# Designing a minibinder for a Bacteroidales acyltransferase domain-containing protein

The target is a phospholipid/glycerol acyltransferase domain-containing protein from Bacteroidales, possibly a single domain of it.

Target sequence: MKYLARFIMWLAGWRYKGELPQVKKAVIISVPHTSNWDFVWGELAFLSQGIPAYILMKKEFFFFPLGLLLRALRVIPVDRGKKDSHLVQQMIAEFNKRDSMYLCITPEGSRKKRKKWKKGFLVIAKAAGVPVYLGRIDYKEKFCEIGPLFYPTEDVEADLNYIMQTYKDAHPKHPEQFSWGED

Starting minibinder: SRKRRIRGELALLMFAQFIIVFGQMLDDDDDDDDGFTPEEREMMIEEFKEMVVFFEKVLKELEKL

Predicted complex (target, then binder):
Amino acid sequence: MKYLARFIMWLAGWRYKGELPQVKKAVIISVPHTSNWDFVWGELAFLSQGIPAYILMKKEFFFFPLGLLLRALRVIPVDRGKKDSHLVQQMIAEFNKRDSMYLCITPEGSRKKRKKWKKGFLVIAKAAGVPVYLGRIDYKEKFCEIGPLFYPTEDVEADLNYIMQTYKDAHPKHPEQFSWGED
Amino acid sequence: SRKRRIRGELALLMFAQFIIVFGQMLDDDDDDDDGFTPEEREMMIEEFKEMVVFFEKVLKELEKL
Repeated sequence: MKYLARFIMWLAGWRYKGELPQVKKAVIISVPHTSNWDFVWGELAFLSQGIPAYILMKKEFFFFPLGLLLRALRVIPVDRGKKDSHLVQQMIAEFNKRDSMYLCITPEGSRKKRKKWKKGFLVIAKAAGVPVYLGRIDYKEKFCEIGPLFYPTEDVEADLNYIMQTYKDAHPKHPEQFSWGED
Repeated sequence: SRKRRIRGELALLMFAQFIIVFGQMLDDDDDDDDGFTPEEREMMIEEFKEMVVFFEKVLKELEKL
């Protein structure tokens, strides 16, 4: 699987840029997110480097036999009907189960033009005591990277603003759908 | 055989990619809770078609090996 992912990326002219993760546990954000292709290149990049990436999906998809497949793909079921505090506690528990875990989150959501970034990734990272990798998918240079580490502070709003500004020169697949906090 | 194993791995990778993409699209909690606009739906369909075409090209290149 690793070498097939590398072959596919090489064939398409895509590459993984930078170093492997230097910490065992982190949140990785994947930004910009304007296209379903972002999931393809992001997943291929993780597979090509052997990075154990986990994603979240609502628990309603975890019926037999699909639930078994999703768990094998490192997808974690979540109850979207519960308060955000329940999600945070669940993620702390998931991080504590493992020696290494990278939780992948797309903070922009699905509606790019008018959506503000969601703060959930910062809340989870802060509560779990893990840093955030500022991941990037770039369609101009055709690369994926996990990016630099960011350590959450006590000021979530300032943290979010700072992170959003690091993406002002990003190259998404659909630039008209990306917002980095410009007013 | 080696070629059968590689084709099996490609099929599994393609299936996993489409399941994850489709699941993430349906797991989306839009603020308006109104689902996808016709324009968003057309973009998603077109991107799925592009993905099929791309993986067909991958298969053809693997057959050359």

All structures and outcomes described here are model predictions, untested by experiment.

## D28Y/E47L/E61W

D28Y/E47L/E61W scores far below the starting design, our first template. In the template, binder Asp28 rests against target Ser110, Glu61 against target Phe7 and Leu11, and Glu47 hydrogen-bonds to target Ser35, Asn36 and His174. Leucine's side chain cannot make such bonds, but the variant has no reliably modelled placement, so the cause remains open.

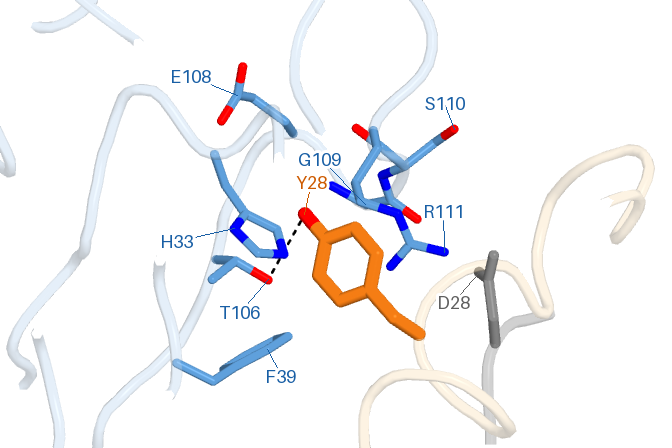
D28Y near target His33, Ser110 and Arg111, with the old side chain gray, the new one orange and target residues blue. Only one of the repeated predictions is pictured each time, with dashes for its possible hydrogen bonds; the text counts only contacts that most of the models share.

## E9K/E47D/F48L/F54L

Predicted affinity is lower with E9K/E47D/F48L/F54L. In the binder's second helix, the shorter Asp47 still bonds to target Asn36 but loses Ser35 and His174, while Leu54 gives up target Ala12. Lys9 settles against target Met1, and Leu48 has no lasting contact. Reduced reach at 47 is a plausible cause.

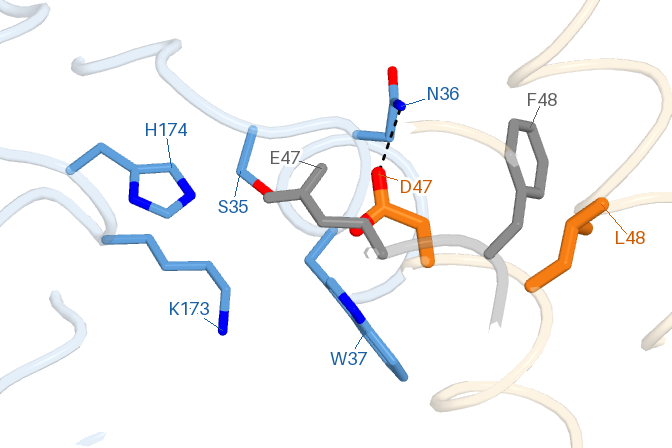
E47D and F48L near target Ser35, Asn36, Trp37 and His174.

## I6L/D28E

I6L/D28E comes out far ahead in the prediction and becomes the template. Binder Asp28 merely lay against target Ser110. Glu28, one methylene longer, also hydrogen-bonds to target His33 and the Arg111 backbone, and forms a salt bridge with Arg111. Binder Leu6 only grazes target Leu4, so the glutamate is the likelier contributor, although neither replacement is tried alone.

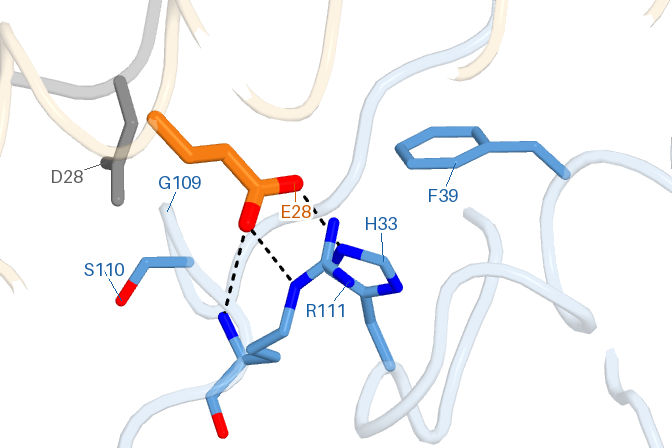
D28E near target His33, Ser110 and Arg111.

## L6I/Q17N/E28D/F55Y

L6I/Q17N/E28D/F55Y, which includes reversal of both previous replacements, scores far below the template. Binder Asp28 loses the bonds to target His33 and Arg111, consistent with a need for length here. Binder Asn17 gains a hydrogen bond to target Glu43, and Tyr55 stays marginal, but neither evidently compensates.

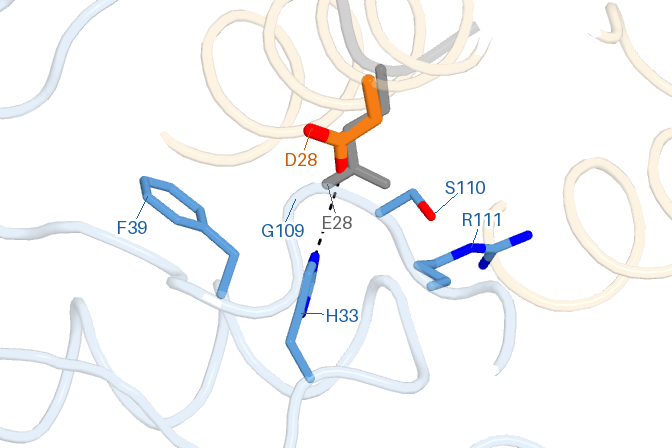
E28D near target His33, Gly109, Ser110 and Arg111.

## E9H/Q24K/D34E/F54V

With E9H/Q24K/D34E/F54V, predicted affinity is much lower. Binder Lys24 keeps glutamine's hydrogen bond to the target Leu56 backbone but brings positive charge near target Arg80. Binder Phe54 spanned target Ile8, Ala12, Trp37 and Trp41, whereas the small valine reaches only Trp37. Both repulsion and lost hydrophobic contact may contribute.

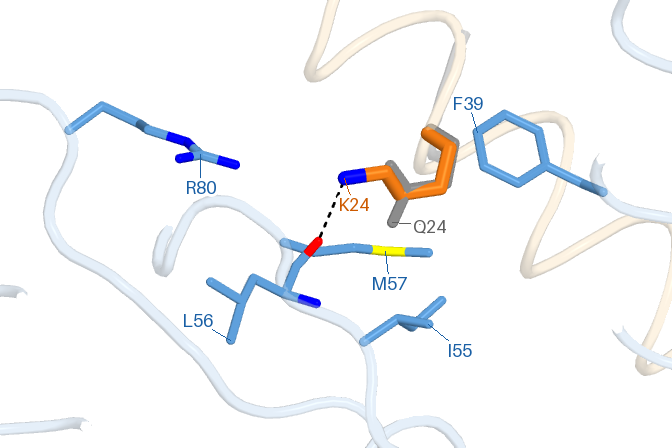
Q24K near target Phe39, Leu56, Met57 and Arg80.

## E9T/L13V

The E9T/L13V variant falls behind in the prediction. In the binder's first helix, Val13 retains target Met1 and Leu4 but lacks leucine's reach to Ile8, Leu44 and Leu47. Binder Thr9 loses glutamate's hydrogen bond to the target Met1 backbone. Either shortening could be costly.

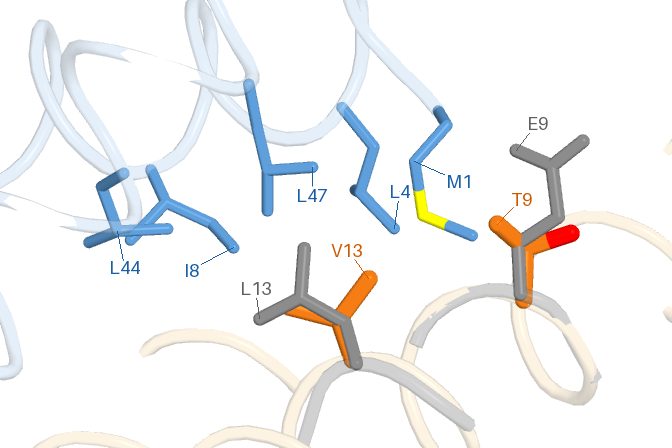
L13V and E9T near target Met1, Leu4, Ile8, Leu44 and Leu47.

## L6V/E9K/M43F/E47D

L6V/E9K/M43F/E47D scores below the template. This time binder Asp47 holds target Ser35 and His174 but loses the Asn36 backbone, again suggesting that aspartate cannot span the whole site. Binder Lys9 forfeits the bond to target Met1, and Val6 loses touch with the target. Binder Phe43 gains contact with target His174 and Glu176, without rescuing the variant.

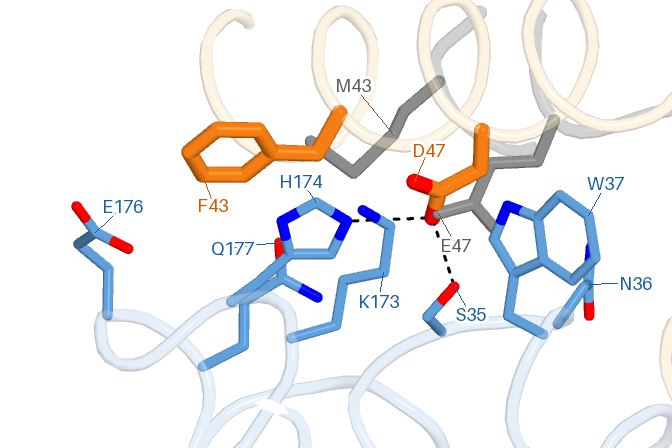
E47D and M43F near target Ser35, Asn36, His174 and Glu176.

## V21S/G23L/Q24F/F36Y

Predicted affinity is lower for V21S/G23L/Q24F/F36Y. Replacing binder Gly23 with leucine fills space beside target Met57, Phe61, Leu66 and Leu70. However, binder Ser21 loses target Phe39, Phe24 cannot hydrogen-bond to target Leu56, and Tyr36 loses target Arg111. These losses may mask a useful replacement.

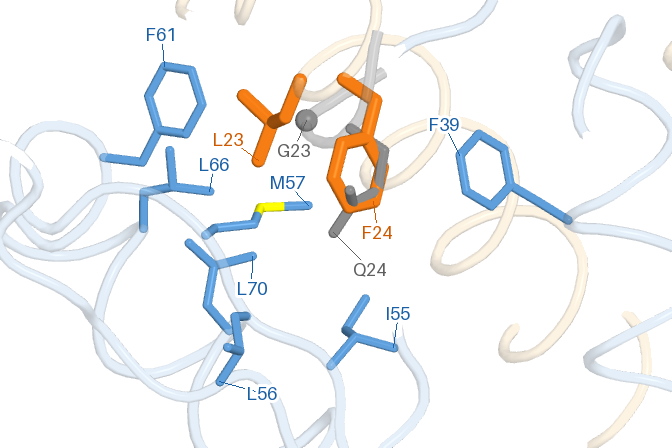
Q24F and G23L near target Phe39, Leu56, Met57, Phe61, Leu66 and Leu70.

## Q17V/D31W/F54L

Q17V/D31W/F54L scores about level with the template, which is retained. Binder residue 17 shifts from target Glu43 to Val40, and Trp31 finds no steady partner. Binder Leu54 keeps target Trp37 and Trp41 while losing Ile8 and Ala12. Leucine thus appears tolerable at 54, unless another replacement offsets its cost.

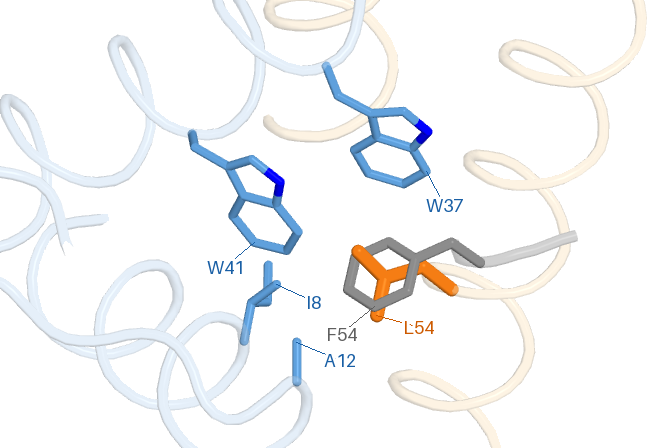
F54L near target Ile8, Ala12, Trp37 and Trp41.

## D27Q/D30E

D27Q/D30E leaves predicted affinity essentially unchanged, and the template stands. Binder Gln27 gives up aspartate's salt bridge with target Arg80, but keeps the hydrogen bond to the Lys58 backbone and adds contact with Met57 and Phe61. Binder Glu30 preserves a salt bridge to target Lys58. Negative charge at 27 therefore seems dispensable.

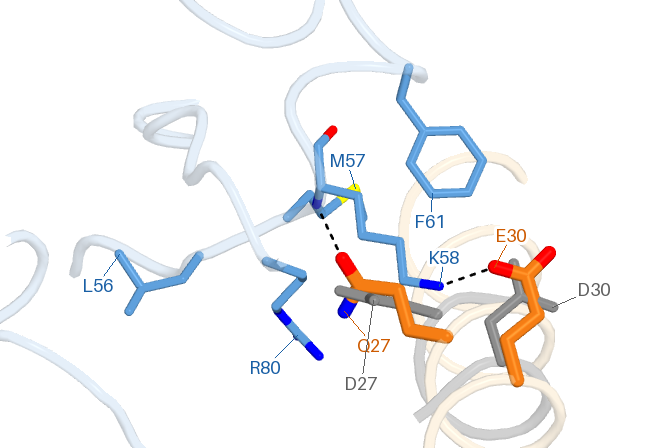
D27Q and D30E near target Met57, Lys58, Phe61 and Arg80.

## F15H/Q17R/I20V/F36L

F15H/Q17R/I20V/F36L comes out far behind in the prediction. Binder Arg17 forms a salt bridge with target Glu43 but also approaches the like-charged Arg74. Binder His15 loses target Leu69, Leu36 loses target Arg111 and Lys112, and Val20 moves from target Ile55 to Leu73 and Val75. The new charge pair apparently cannot outweigh these disruptions.

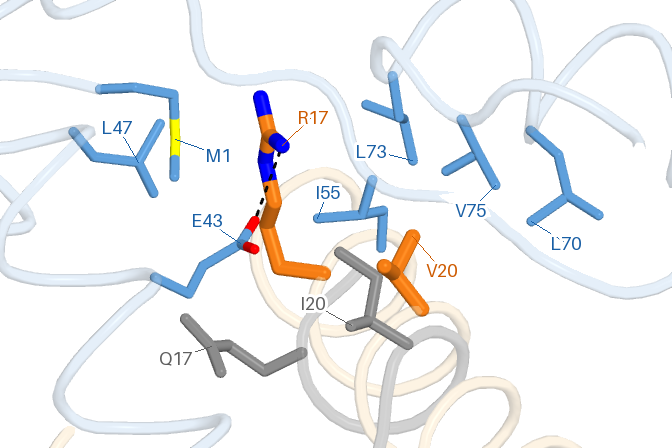
Q17R and I20V near target Glu43, Leu47, Ile55, Leu73 and Val75.

## D27R/E40D/F48G

D27R/E40D/F48G scores below the template. Binder Arg27 loses both the bond to the target Lys58 backbone and the salt bridge to Arg80; a cation probably suits these basic neighbors poorly. Binder Asp40 still pairs with target Lys112. Gly48 removes little contact but could destabilize the binder's second helix.

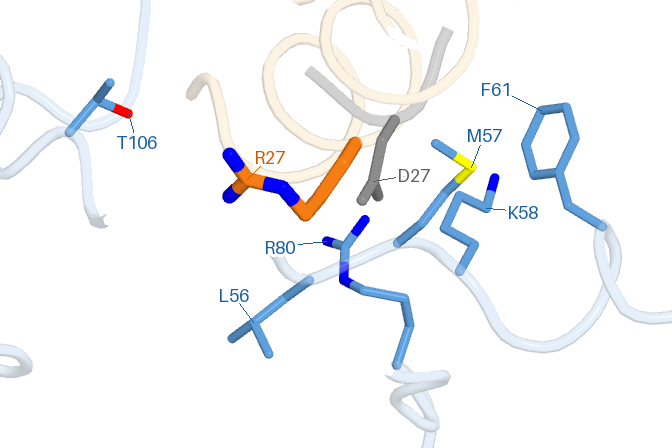
D27R near target Leu56, Lys58, Arg80 and Thr106.

## F54W/E61P

Predicted affinity is far lower with F54W/E61P. Binder Trp54, despite its larger ring, loses target Trp41. Binder Pro61 loses target Leu11 and, lacking a backbone NH, may distort the end of the helix. The two effects cannot be separated.

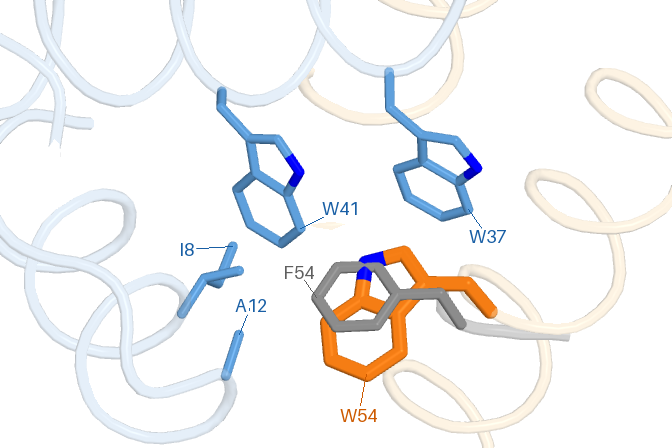
F54W near target Ile8, Ala12, Trp37 and Trp41.

## F15L/Q24R

The F15L/Q24R variant comes out behind in the prediction. Binder Leu15 no longer reaches target Leu69. Binder Arg24, like lysine earlier, keeps the bond to target Leu56 but places positive charge near Arg80, suggesting the same electrostatic penalty.

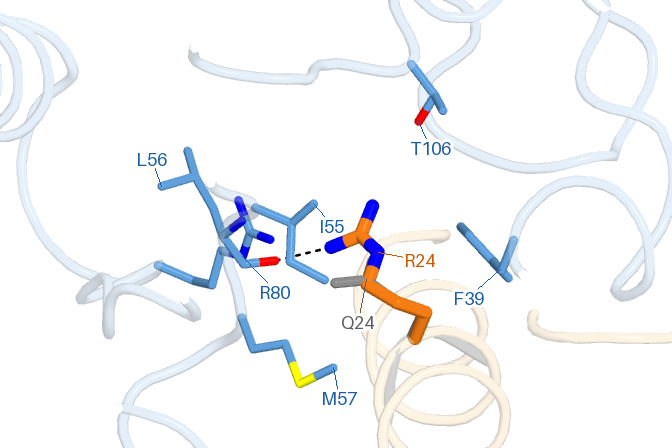
Q24R near target Phe39, Leu56, Met57 and Arg80.

## Q17L/G23L/D34E/M43R

Predicted affinity is higher with Q17L/G23L/D34E/M43R, which becomes the template. Binder Leu23 again covers target Met57, Phe61, Leu66 and Leu70, now with Val21 and Gln24 left in place. Where binder Met43 made only glancing contact, arginine forms a salt bridge with target Glu176 and a hydrogen bond to Gln177. Binder Leu17 and Glu34 keep their predecessors' contacts, so positions 23 and 43 are the likeliest sources of the gain.

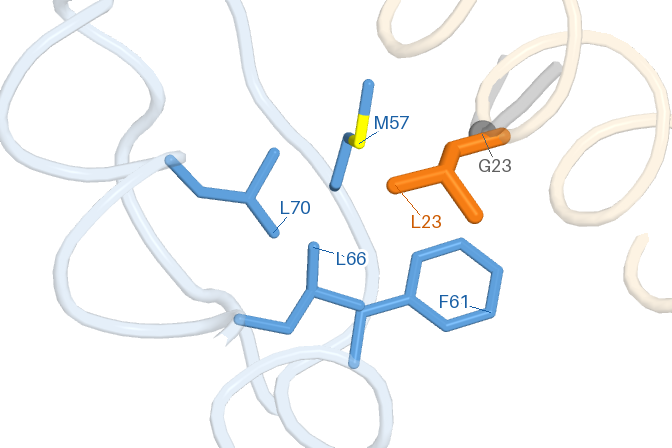
G23L near target Met57, Phe61, Leu66 and Leu70.

## A16P/R43H/F55M

A16P/R43H/F55M scores below the new template. Binder His43 still lies against target His174 but loses the bonds to Glu176 and Gln177, supporting a role for arginine's length and charge. Binder Met55 loses target Ile8, and Pro16, though still touching target Leu73, may strain the first helix.

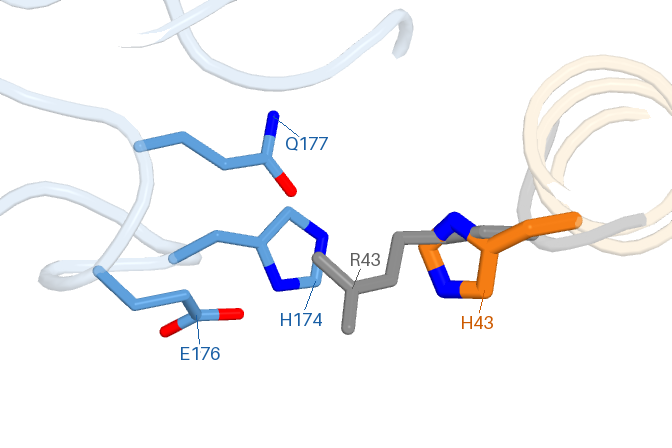
R43H near target His174, Glu176 and Gln177.

## L26K/D27Q/L62I

L26K/D27Q/L62I comes out ahead in the prediction and is carried forward. Binder Lys26 rests more fully against target Phe61 than leucine did. Binder Gln27 keeps the target Lys58 backbone bond and hydrogen-bonds to Arg80, whose salt bridge passes to binder Asp31. Binder Ile62 loosens contact with target Phe7. Since D27Q appeared earlier in a neutral variant, the gain may depend on its new neighbors; the contacts do not settle this.

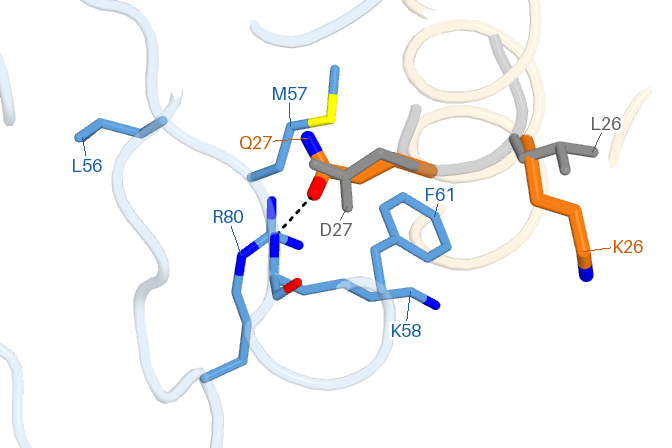
D27Q and L26K near target Lys58, Phe61 and Arg80.

## What the predictions favor

The best design scores far above the start and carries I6L/Q17L/G23L/L26K/D27Q/D28E/D34E/M43R/L62I.

Final sequence: SRKRRLRGELALLMFALFIIVFLQMKQEDDDDDEGFTPEERERMIEEFKEMVVFFEKVLKEIEKL

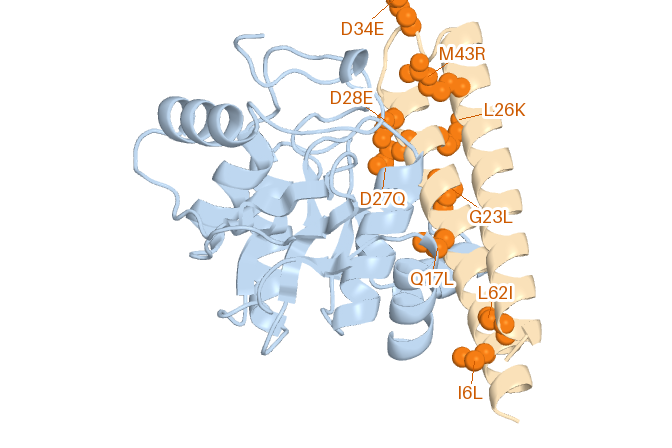
The final complex, with the target pale blue, the binder pale orange and side chains that differ from the start as orange spheres.

Because replacements came in groups, individual preferences are inferences. On the target's nonpolar surfaces, the predictions favor hydrophobic binder residues with enough reach: Leu13 near target Met1, Phe15 against Leu69, Leu23 beside Met57 and Phe61, and Phe54, or possibly leucine, against Trp37 and Trp41.

At the polar sites, they favor long, complementary side chains: binder Glu28 for target His33 and Arg111, Arg43 for Glu176 and Gln177, and Glu47 for Ser35, Asn36 and His174. Near target Lys58 and Arg80, glutamine suits binder positions 24 and 27, with acidic residues at 30 and 31.

The predictions argue against positive charge at binder positions 24 and 27, aspartate at 28 or 47, valine at 13 or 54, and proline within the helices.